Antibody Fv designs against a phage tail tube protein from Acetobacteraceae

Target sequence: MAYQPGALAGTSYLTVGGLALPVVSGVGYGVSRSQKETLTGQDGVHGFSVKPIPGFIKAVVRDIAEISVAEFEAMEDVPVSLELANGKRISGNGMWCVGAIEVNSDEATIELRFEGPDVEET

Starting heavy (HC) and light (LC) chains, each numbered sequentially: VH: EVQLVESGGGLVKPGGSLKLSCAASGFIFSQYLMSWVRQSPEKRLEWVATIDNLALDDYYPDSVKGRFTISRDNAKNTLYLQMSSLRSDDTAIYYCTRNIVLKQAFDYWGQGTILTVSS VL: DIVVTQSPKFMSTSAGDRVSITCKARQDIRKHLNWYQQKPGQSPKLLIYRATKRNTGVPDRFTGSGSGTDFTLTISSVQSEDVADYFCQQSLQYPLTFGAGTKLELK

Structure prediction before any mutation:
């Protein structure tokens, strides 16, 4: 990776489709996983089924220009990554924007949440 | 209106260096990934470099990695491509392009600047 | 690298005809395929993004279709102004790669 002059020390970044957004607060993530459900019947346990649980990446980011709520809500099948100030990186491919996006105009922030099938710590 | 205007192309001998510039206007420059795409005399298009909106990461194909450096100055709305160790197969029209994250595509292209690498 | 292969290389047609240009990716790129038009003496212009979505100002006669590995650009009724080179480009992963192009001419 090339040296990146201008990066602020201690700043976390959320990258969505390659677009880098400084994180203000509200960081959270869940890795993509499978949940096993026990199948039962009148004569006992029959085994299990597997249900995928999508991973997620969320953060409150700096609203660094007039990127509209509608533009974020239209994002689907994009790579998303979160680089924390301690160097930990969470990433996912094929991510989509979910939930009601909340904008705080007084603080120039926007709350974002993405879900996807391949969220992992790296 | 979105405008991308490249400059800095010219004739260079093999092994030489040259820096291209692209002046951007009509949009908020710091919201966009920017790229260079070149077109050979045979009309083949090749992606050359991409830099993210805050210049945190940059990307290159193997054909130019280590020889080309993309950079940007968001205060001046200007994109750059520093090229070194130039070879004859770098001869091309170099286009400045904008990438909009919603489309994940090169949605605006400049008119290009010509680089010729020849003895 | 994800190679994308266009066919045909050249196409000669009559005004009003329906034409199709294909782009085949070596591996599944889902819908991460774009189409560009380059008229003589001009820079490329984005026609279609994400396989099927028409860019602003692109006439309805241009239609993108496909997903996975096989993609098609269709011009439903070719006009004289559609004489151009057409390129596909995958955007799933770096390095970003273009097809070799298709030259469309009128008879």
């Amino acid at each position: 990776m090339a040296y990146q002059p201008g990066a602020l020390a201690g700043t976390s970044y959320l990258t969505v489709g390659g677009l880098a957004l400084p994180v203000v607060s509200g960081v959270g993530y869940g890795v993509s996983r499978s949940q096993k459900e026990t199948l039962t019947g009148q004569d006992g346990v029959h085994g299990f089924s597997v249900k995928p649980i999508p991973g997620f990446i969320k953060a409150v980011v700096r609203d660094i220009a007039e990127i509209s709520v509608a533009e974020f809500e239209a994002m689907e099948d994009v790579p998303v990554s979160l680089e924390l100030a301690n160097g930990k990186r969470i990433s996912g491919n094929g991510m989509w924007c979910v939930g009601a996006i909340e904008v705080n105009s007084d603080e120039a922030t926007i709350e974002l949440r993405f879900e996807g099938p391949d969220v992992e710590e790296t | 209106e979105v405008q991308l205007v490249e400059s800095g192309g010219g004739l260079v001998k093999p092994g030489g260096s040259l820096k291209l510039s692209c002046a951007a206007s009509g949009f908020i420059f710091s919201q966009y990934l920017m790229s260079w795409v070149r077109q050979s005399p045979e009309k083949r298009l090749e992606w050359v470099a991409t830099i993210d909106n805050l210049a945190l990461d940059d990307y290159y194909p193997d054909s130019v990695k280590g020889r080309f450096t993309i950079s940007r100055d968001n205060a001046k709305n200007t994109l750059y491509l520093q090229m070194s160790s130039l070879r004859s197969d770098d001869t091309a029209i170099y286009y400045c392009t904008r990438n909009i994250v919603l489309k994940q595509a090169f949605d605006y292209w400049g008119q290009g600047t010509i680089l010729t690498v020849s003895s | 690298d994800i190679v994308v292969t266009q066919s045909p290389k050249f196409m000669s047609t009559s005004a009003g005809d329906r034409v199709s240009i294909t782009c085949k990716a070596r591996q599944d790129i889902r819908k991460h395929l774009n189409w560009y038009q380059q008229k003589p003496g001009q820079s490329p212009k984005l026609l279609i993004y994400r396989a099927t979505k028409r860019n602003t100002g692109v006439p309805d006669r241009f239609t993108g279709s496909g997903s996975g590995t096989d993609f098609t650009l269709t011009i439903s009724s070719v006009q004289s102004e559609d004489v151009a080179d057409y390129f596909c480009q995958q955007s799933l992963q770096y390095p970003l790669t273009f097809g070799a192009g298709t030259k469309l001419e009128l008879k």

All structures here were modeled, and the binding outcomes are predictions from those models, not measurements.

The first design combined HC L56F+D58E in CDR-H2, and computed binding went down sharply. HC Leu56 had rested against target Ala7 and Tyr13, with a backbone hydrogen bond to Gln4, while HC Asp58 only grazed target Ala2. The new complex could not be modeled reliably, so neither larger side chain could be singled out.

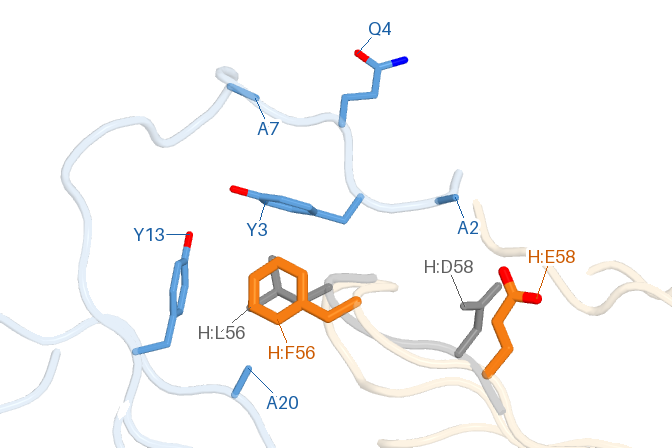
HC L56F+D58E near target Ala2, Gln4, Ala7 and Tyr13, with old side chains gray, new ones orange and target residues blue. Here and below, any dashes link polar atoms that lie close in one sampled model; only those that persist from model to model count as bonds in the text.

HC D52N, also in CDR-H2, improved predicted binding. Asp52 had skimmed target Gly18, and Asn52 lightly touched both Gly18 and Ala20. Elsewhere, HC Gln31 gained a hydrogen bond to the backbone of target Ile64. A neutral amide may suit this uncharged loop and strand better than a carboxylate. The replacement was carried forward.

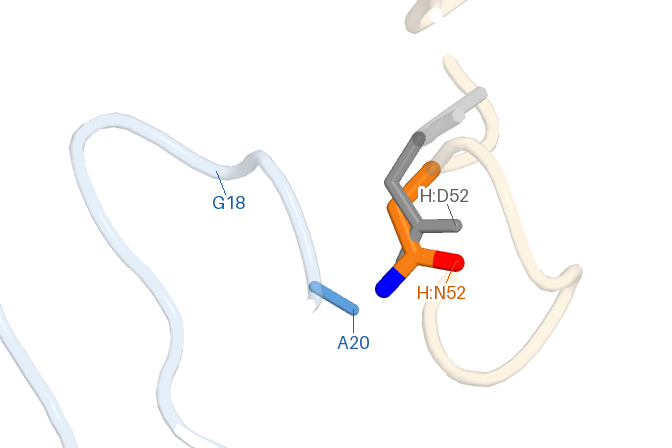
HC D52N beside target Gly18 and Ala20.

For HC L33H+LC R50M, the predicted effect was strongly negative. HC Leu33 in CDR-H1 had lain against target Gly18 and Leu19, and LC Arg50 in CDR-L2 had hydrogen-bonded to the backbone of target Glu76. No dependable binding geometry emerged. Either a polar ring at a hydrophobic contact or the loss of the arginine could have been responsible.

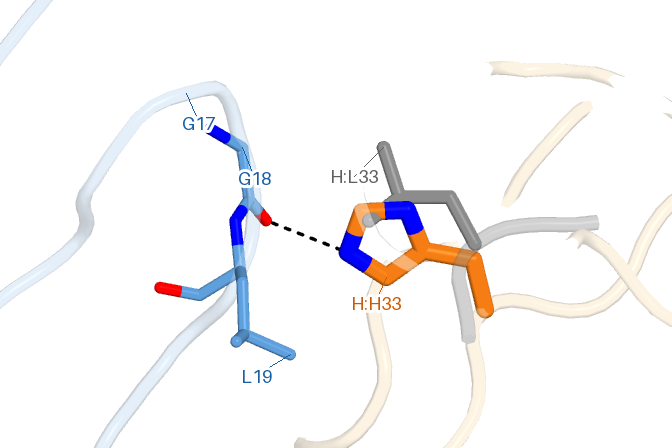
HC L33H beside target Gly17, Gly18 and Leu19.

With HC Q31E in CDR-H1, computed binding went up. Gln31 had contacted target Ile64 and Ala65 and hydrogen-bonded to the backbone of Ile64 and Glu66. Glu31 fitted against all three residues and bonded to the backbone of Ala65 and Glu66. HC Ile28 also gained a backbone hydrogen bond to target Glu66, and HC Tyr32 settled against it. A carboxylate is a good acceptor for backbone NH groups, and the closer fit apparently outweighed the like charge of Glu66. This became the best design so far.

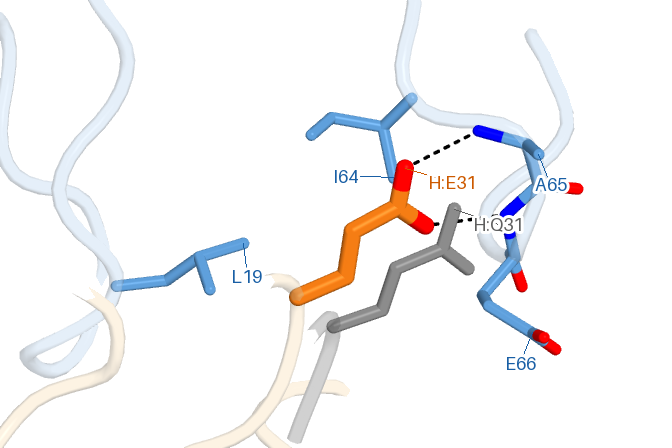
HC Q31E with target Ile64, Ala65 and Glu66.

LC R30Y in CDR-L1 was predicted to be highly deleterious. Arg30 had leaned on target Asp77 and formed a salt bridge with it, which a neutral tyrosine cannot do. The variant's placement on the target was uncertain, consistent with that charge pair acting as an anchor.

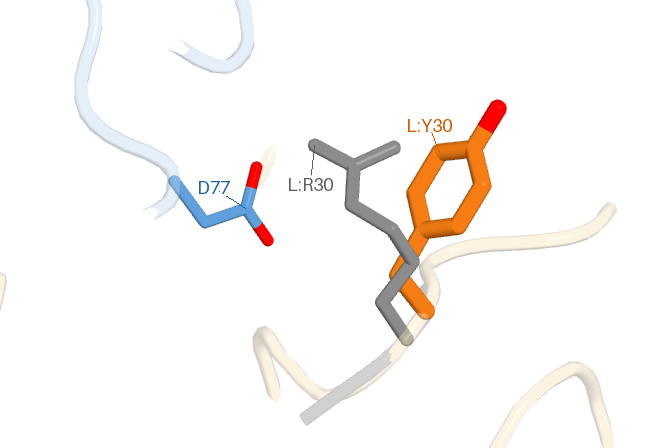
LC R30Y near target Asp77.

HC Y32W+LC R50E greatly reduced predicted binding. In CDR-H1, Trp32 kept the tyrosine's hydrogen bond and packing with target Glu66, but LC Glu50 lost the arginine's bond to the target Glu76 backbone. The Fv shifted: HC Leu102 reached target Gly17 and Val78, while HC Ile28 left Glu66 and HC Val101 left Gly17. Repulsion from target Glu76 and Asp77 was a plausible cause, as was the bulkier ring.

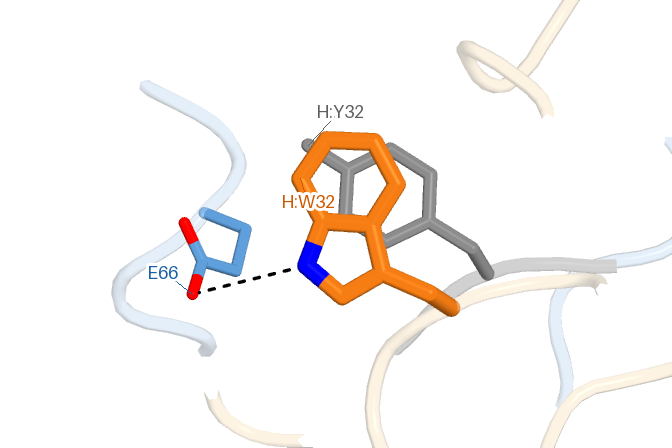
HC Y32W beside target Glu66.

Computed binding went down with HC E31Q+Y32H. Gln31 returned to its earlier backbone bonds with target Ile64 and Glu66. His32 only brushed Glu66, losing the tyrosine's hydrogen bond and close fit, although HC Val101 gained contact with target Ile67. Reversing the favorable Q31E probably explained some of the decline, leaving the histidine's share unclear.

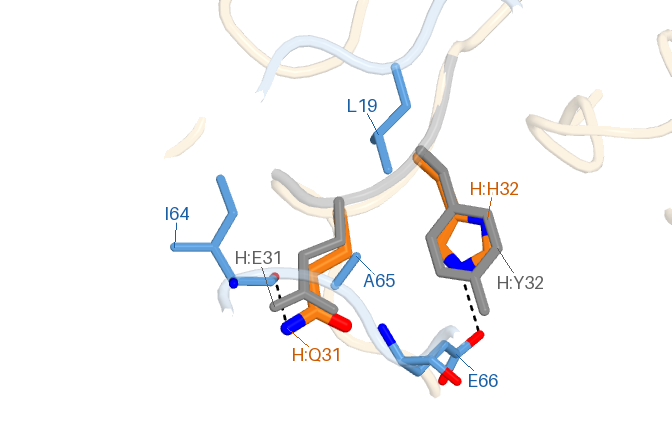
HC E31Q+Y32H with target Ile64, Ala65 and Glu66.

The predicted effect of HC F27R in CDR-H1 was negative. Phe27 had only marginal contact with target Glu66, and Arg27 formed no lasting contact despite its opposite charge. HC Ile28 lost its bond to Glu66, and HC Glu31 lost its contact with target Ile64 and its backbone bond to Ala65. The phenylalanine may have supported the shape of the loop.

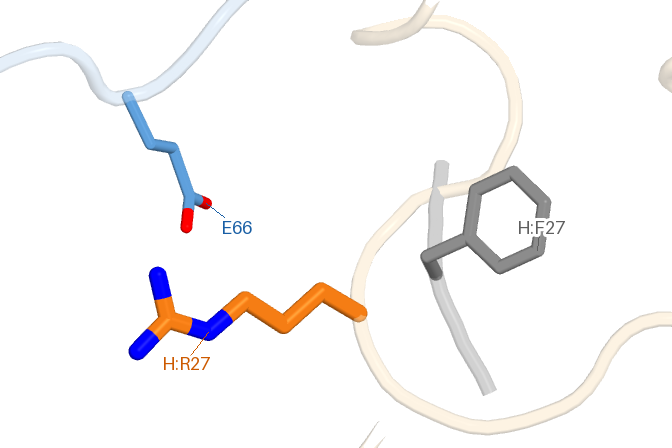
HC F27R near target Glu66.

HC Y32F+I100S was predicted to be beneficial. Phe32 stayed against target Glu66 but, lacking a hydroxyl, gave up the hydrogen bond. HC Ile28 also lost its packing there. In CDR-H3, neither Ile100 nor Ser100 held a consistent target contact. These contacts did not explain the gain or show which replacement produced it. Both joined the best design so far.

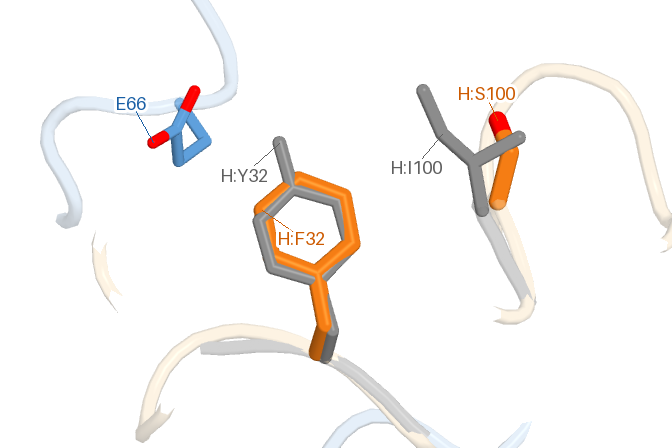
HC Y32F+I100S, with target Glu66.

Predicted binding was much reduced by HC L56D in CDR-H2. Leu56 had covered target Tyr13, whereas Asp56 lay against Gly6. HC Leu54 also lost target Pro22, although HC Ile28 regained packing with Glu66. A short, charged side chain was probably a poor substitute for leucine beside the aromatic ring.

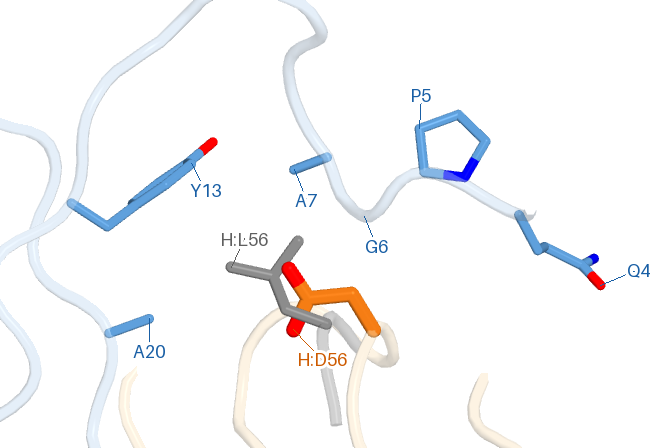
HC L56D near target Gly6, Ala7 and Tyr13.

HC E31M+LC H32Q had a negative predicted effect. Met31 still touched target Ile64 and Glu66 but lost both backbone hydrogen bonds. In CDR-L1, His32 had packed against target Asp77 and hydrogen-bonded to it, while Gln32 made only a bond to its backbone. New contacts from HC Ile28 to target Glu66 and HC Leu102 to target Met75 did not compensate. Either replacement could have contributed.

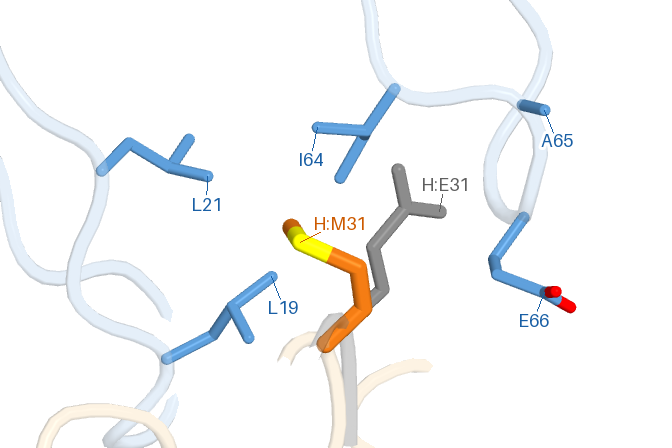
HC E31M with target Ile64, Ala65 and Glu66.

HC E31I alone sent computed binding down. Ile31 touched only target Ala65, and its side chain could accept no hydrogen bonds. HC Ile28 and Phe32 lost their hold on target Glu66, and HC Leu54 lost target Pro22. Removing the like charge was evidently not worth giving up the backbone bonds.

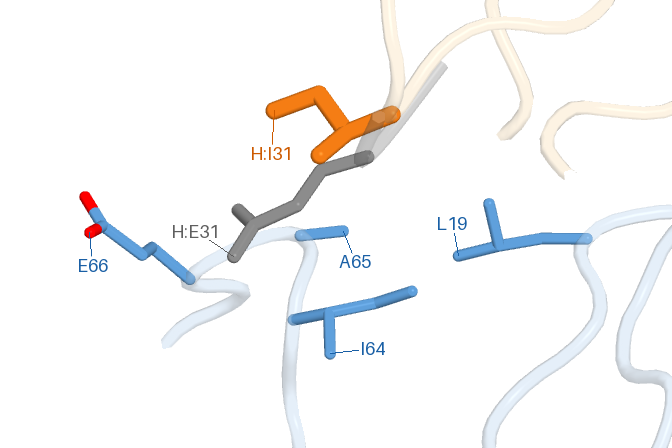
HC E31I with target Ile64, Ala65 and Glu66.

LC R50Y left predicted binding essentially unchanged. By this stage Arg50 in CDR-L2 only skirted target Glu76, Asp77 and Val78, and Tyr50 similarly skirted the first two. A positive charge seemed dispensable at this peripheral position. The best design so far kept its arginine.

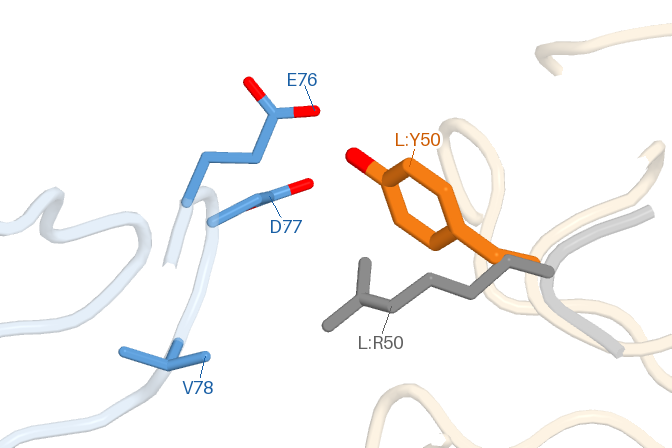
LC R50Y near target Glu76, Asp77 and Val78.

HC L33I in CDR-H1 was predicted to be about neutral. Isoleucine met target Gly18 and Leu19 just as leucine had, suggesting that either aliphatic shape fitted. Leu33 was retained.

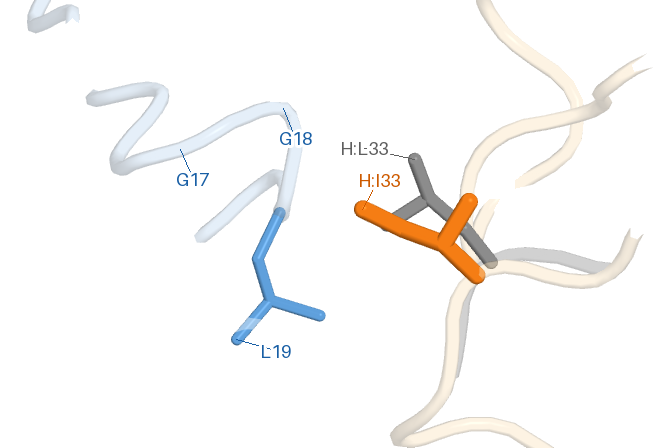
HC L33I beside target Gly17, Gly18 and Leu19.

The best design overall carried HC Q31E+Y32F+D52N+I100S with an unchanged LC. Its interface was modeled with confidence, and its predicted binding was greatly improved over the start.

Final sequences: VH: EVQLVESGGGLVKPGGSLKLSCAASGFIFSEFLMSWVRQSPEKRLEWVATINNLALDDYYPDSVKGRFTISRDNAKNTLYLQMSSLRSDDTAIYYCTRNSVLKQAFDYWGQGTILTVSS VL: DIVVTQSPKFMSTSAGDRVSITCKARQDIRKHLNWYQQKPGQSPKLLIYRATKRNTGVPDRFTGSGSGTDFTLTISSVQSEDVADYFCQQSLQYPLTFGAGTKLELK

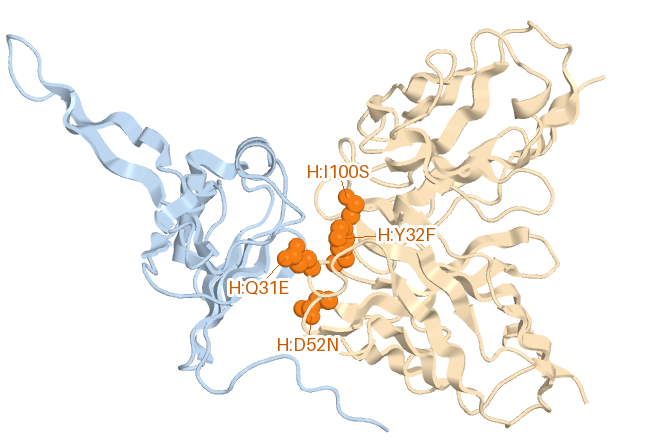
The final complex, with the target pale blue, the binder pale orange and side chains that differ from the start as orange spheres.

Against this target, the predictions favor aliphatic side chains over a largely nonpolar patch: HC Leu33 or Ile33 and Val101 around target Gly17 to Leu19, and HC Leu54 and Leu56 at target Tyr13, with Leu54 also covering Ala20 and Pro22. HC Asn53 bonds to the target Ala20 backbone, and asparagine is preferred to aspartate at HC 52. At the target loop from Ile64 to Glu66, they favor HC Glu31 as a backbone hydrogen-bond acceptor, flanked by Ile28 and Phe32, the last favored only as tested with Ser100. HC Leu102 adds contact with target Ile67 and Glu71. Target Asp77 is held by the positive charge of LC Arg30 and a hydrogen bond from LC His32.

The predictions argue against aspartate at HC 56, a hydrophobic side chain at HC 31, arginine at HC 27 and loss of the LC Arg30 salt bridge. HC Phe56, HC His33, HC Trp32 and LC Glu50 are among the further suspects, though each was tested only alongside another replacement.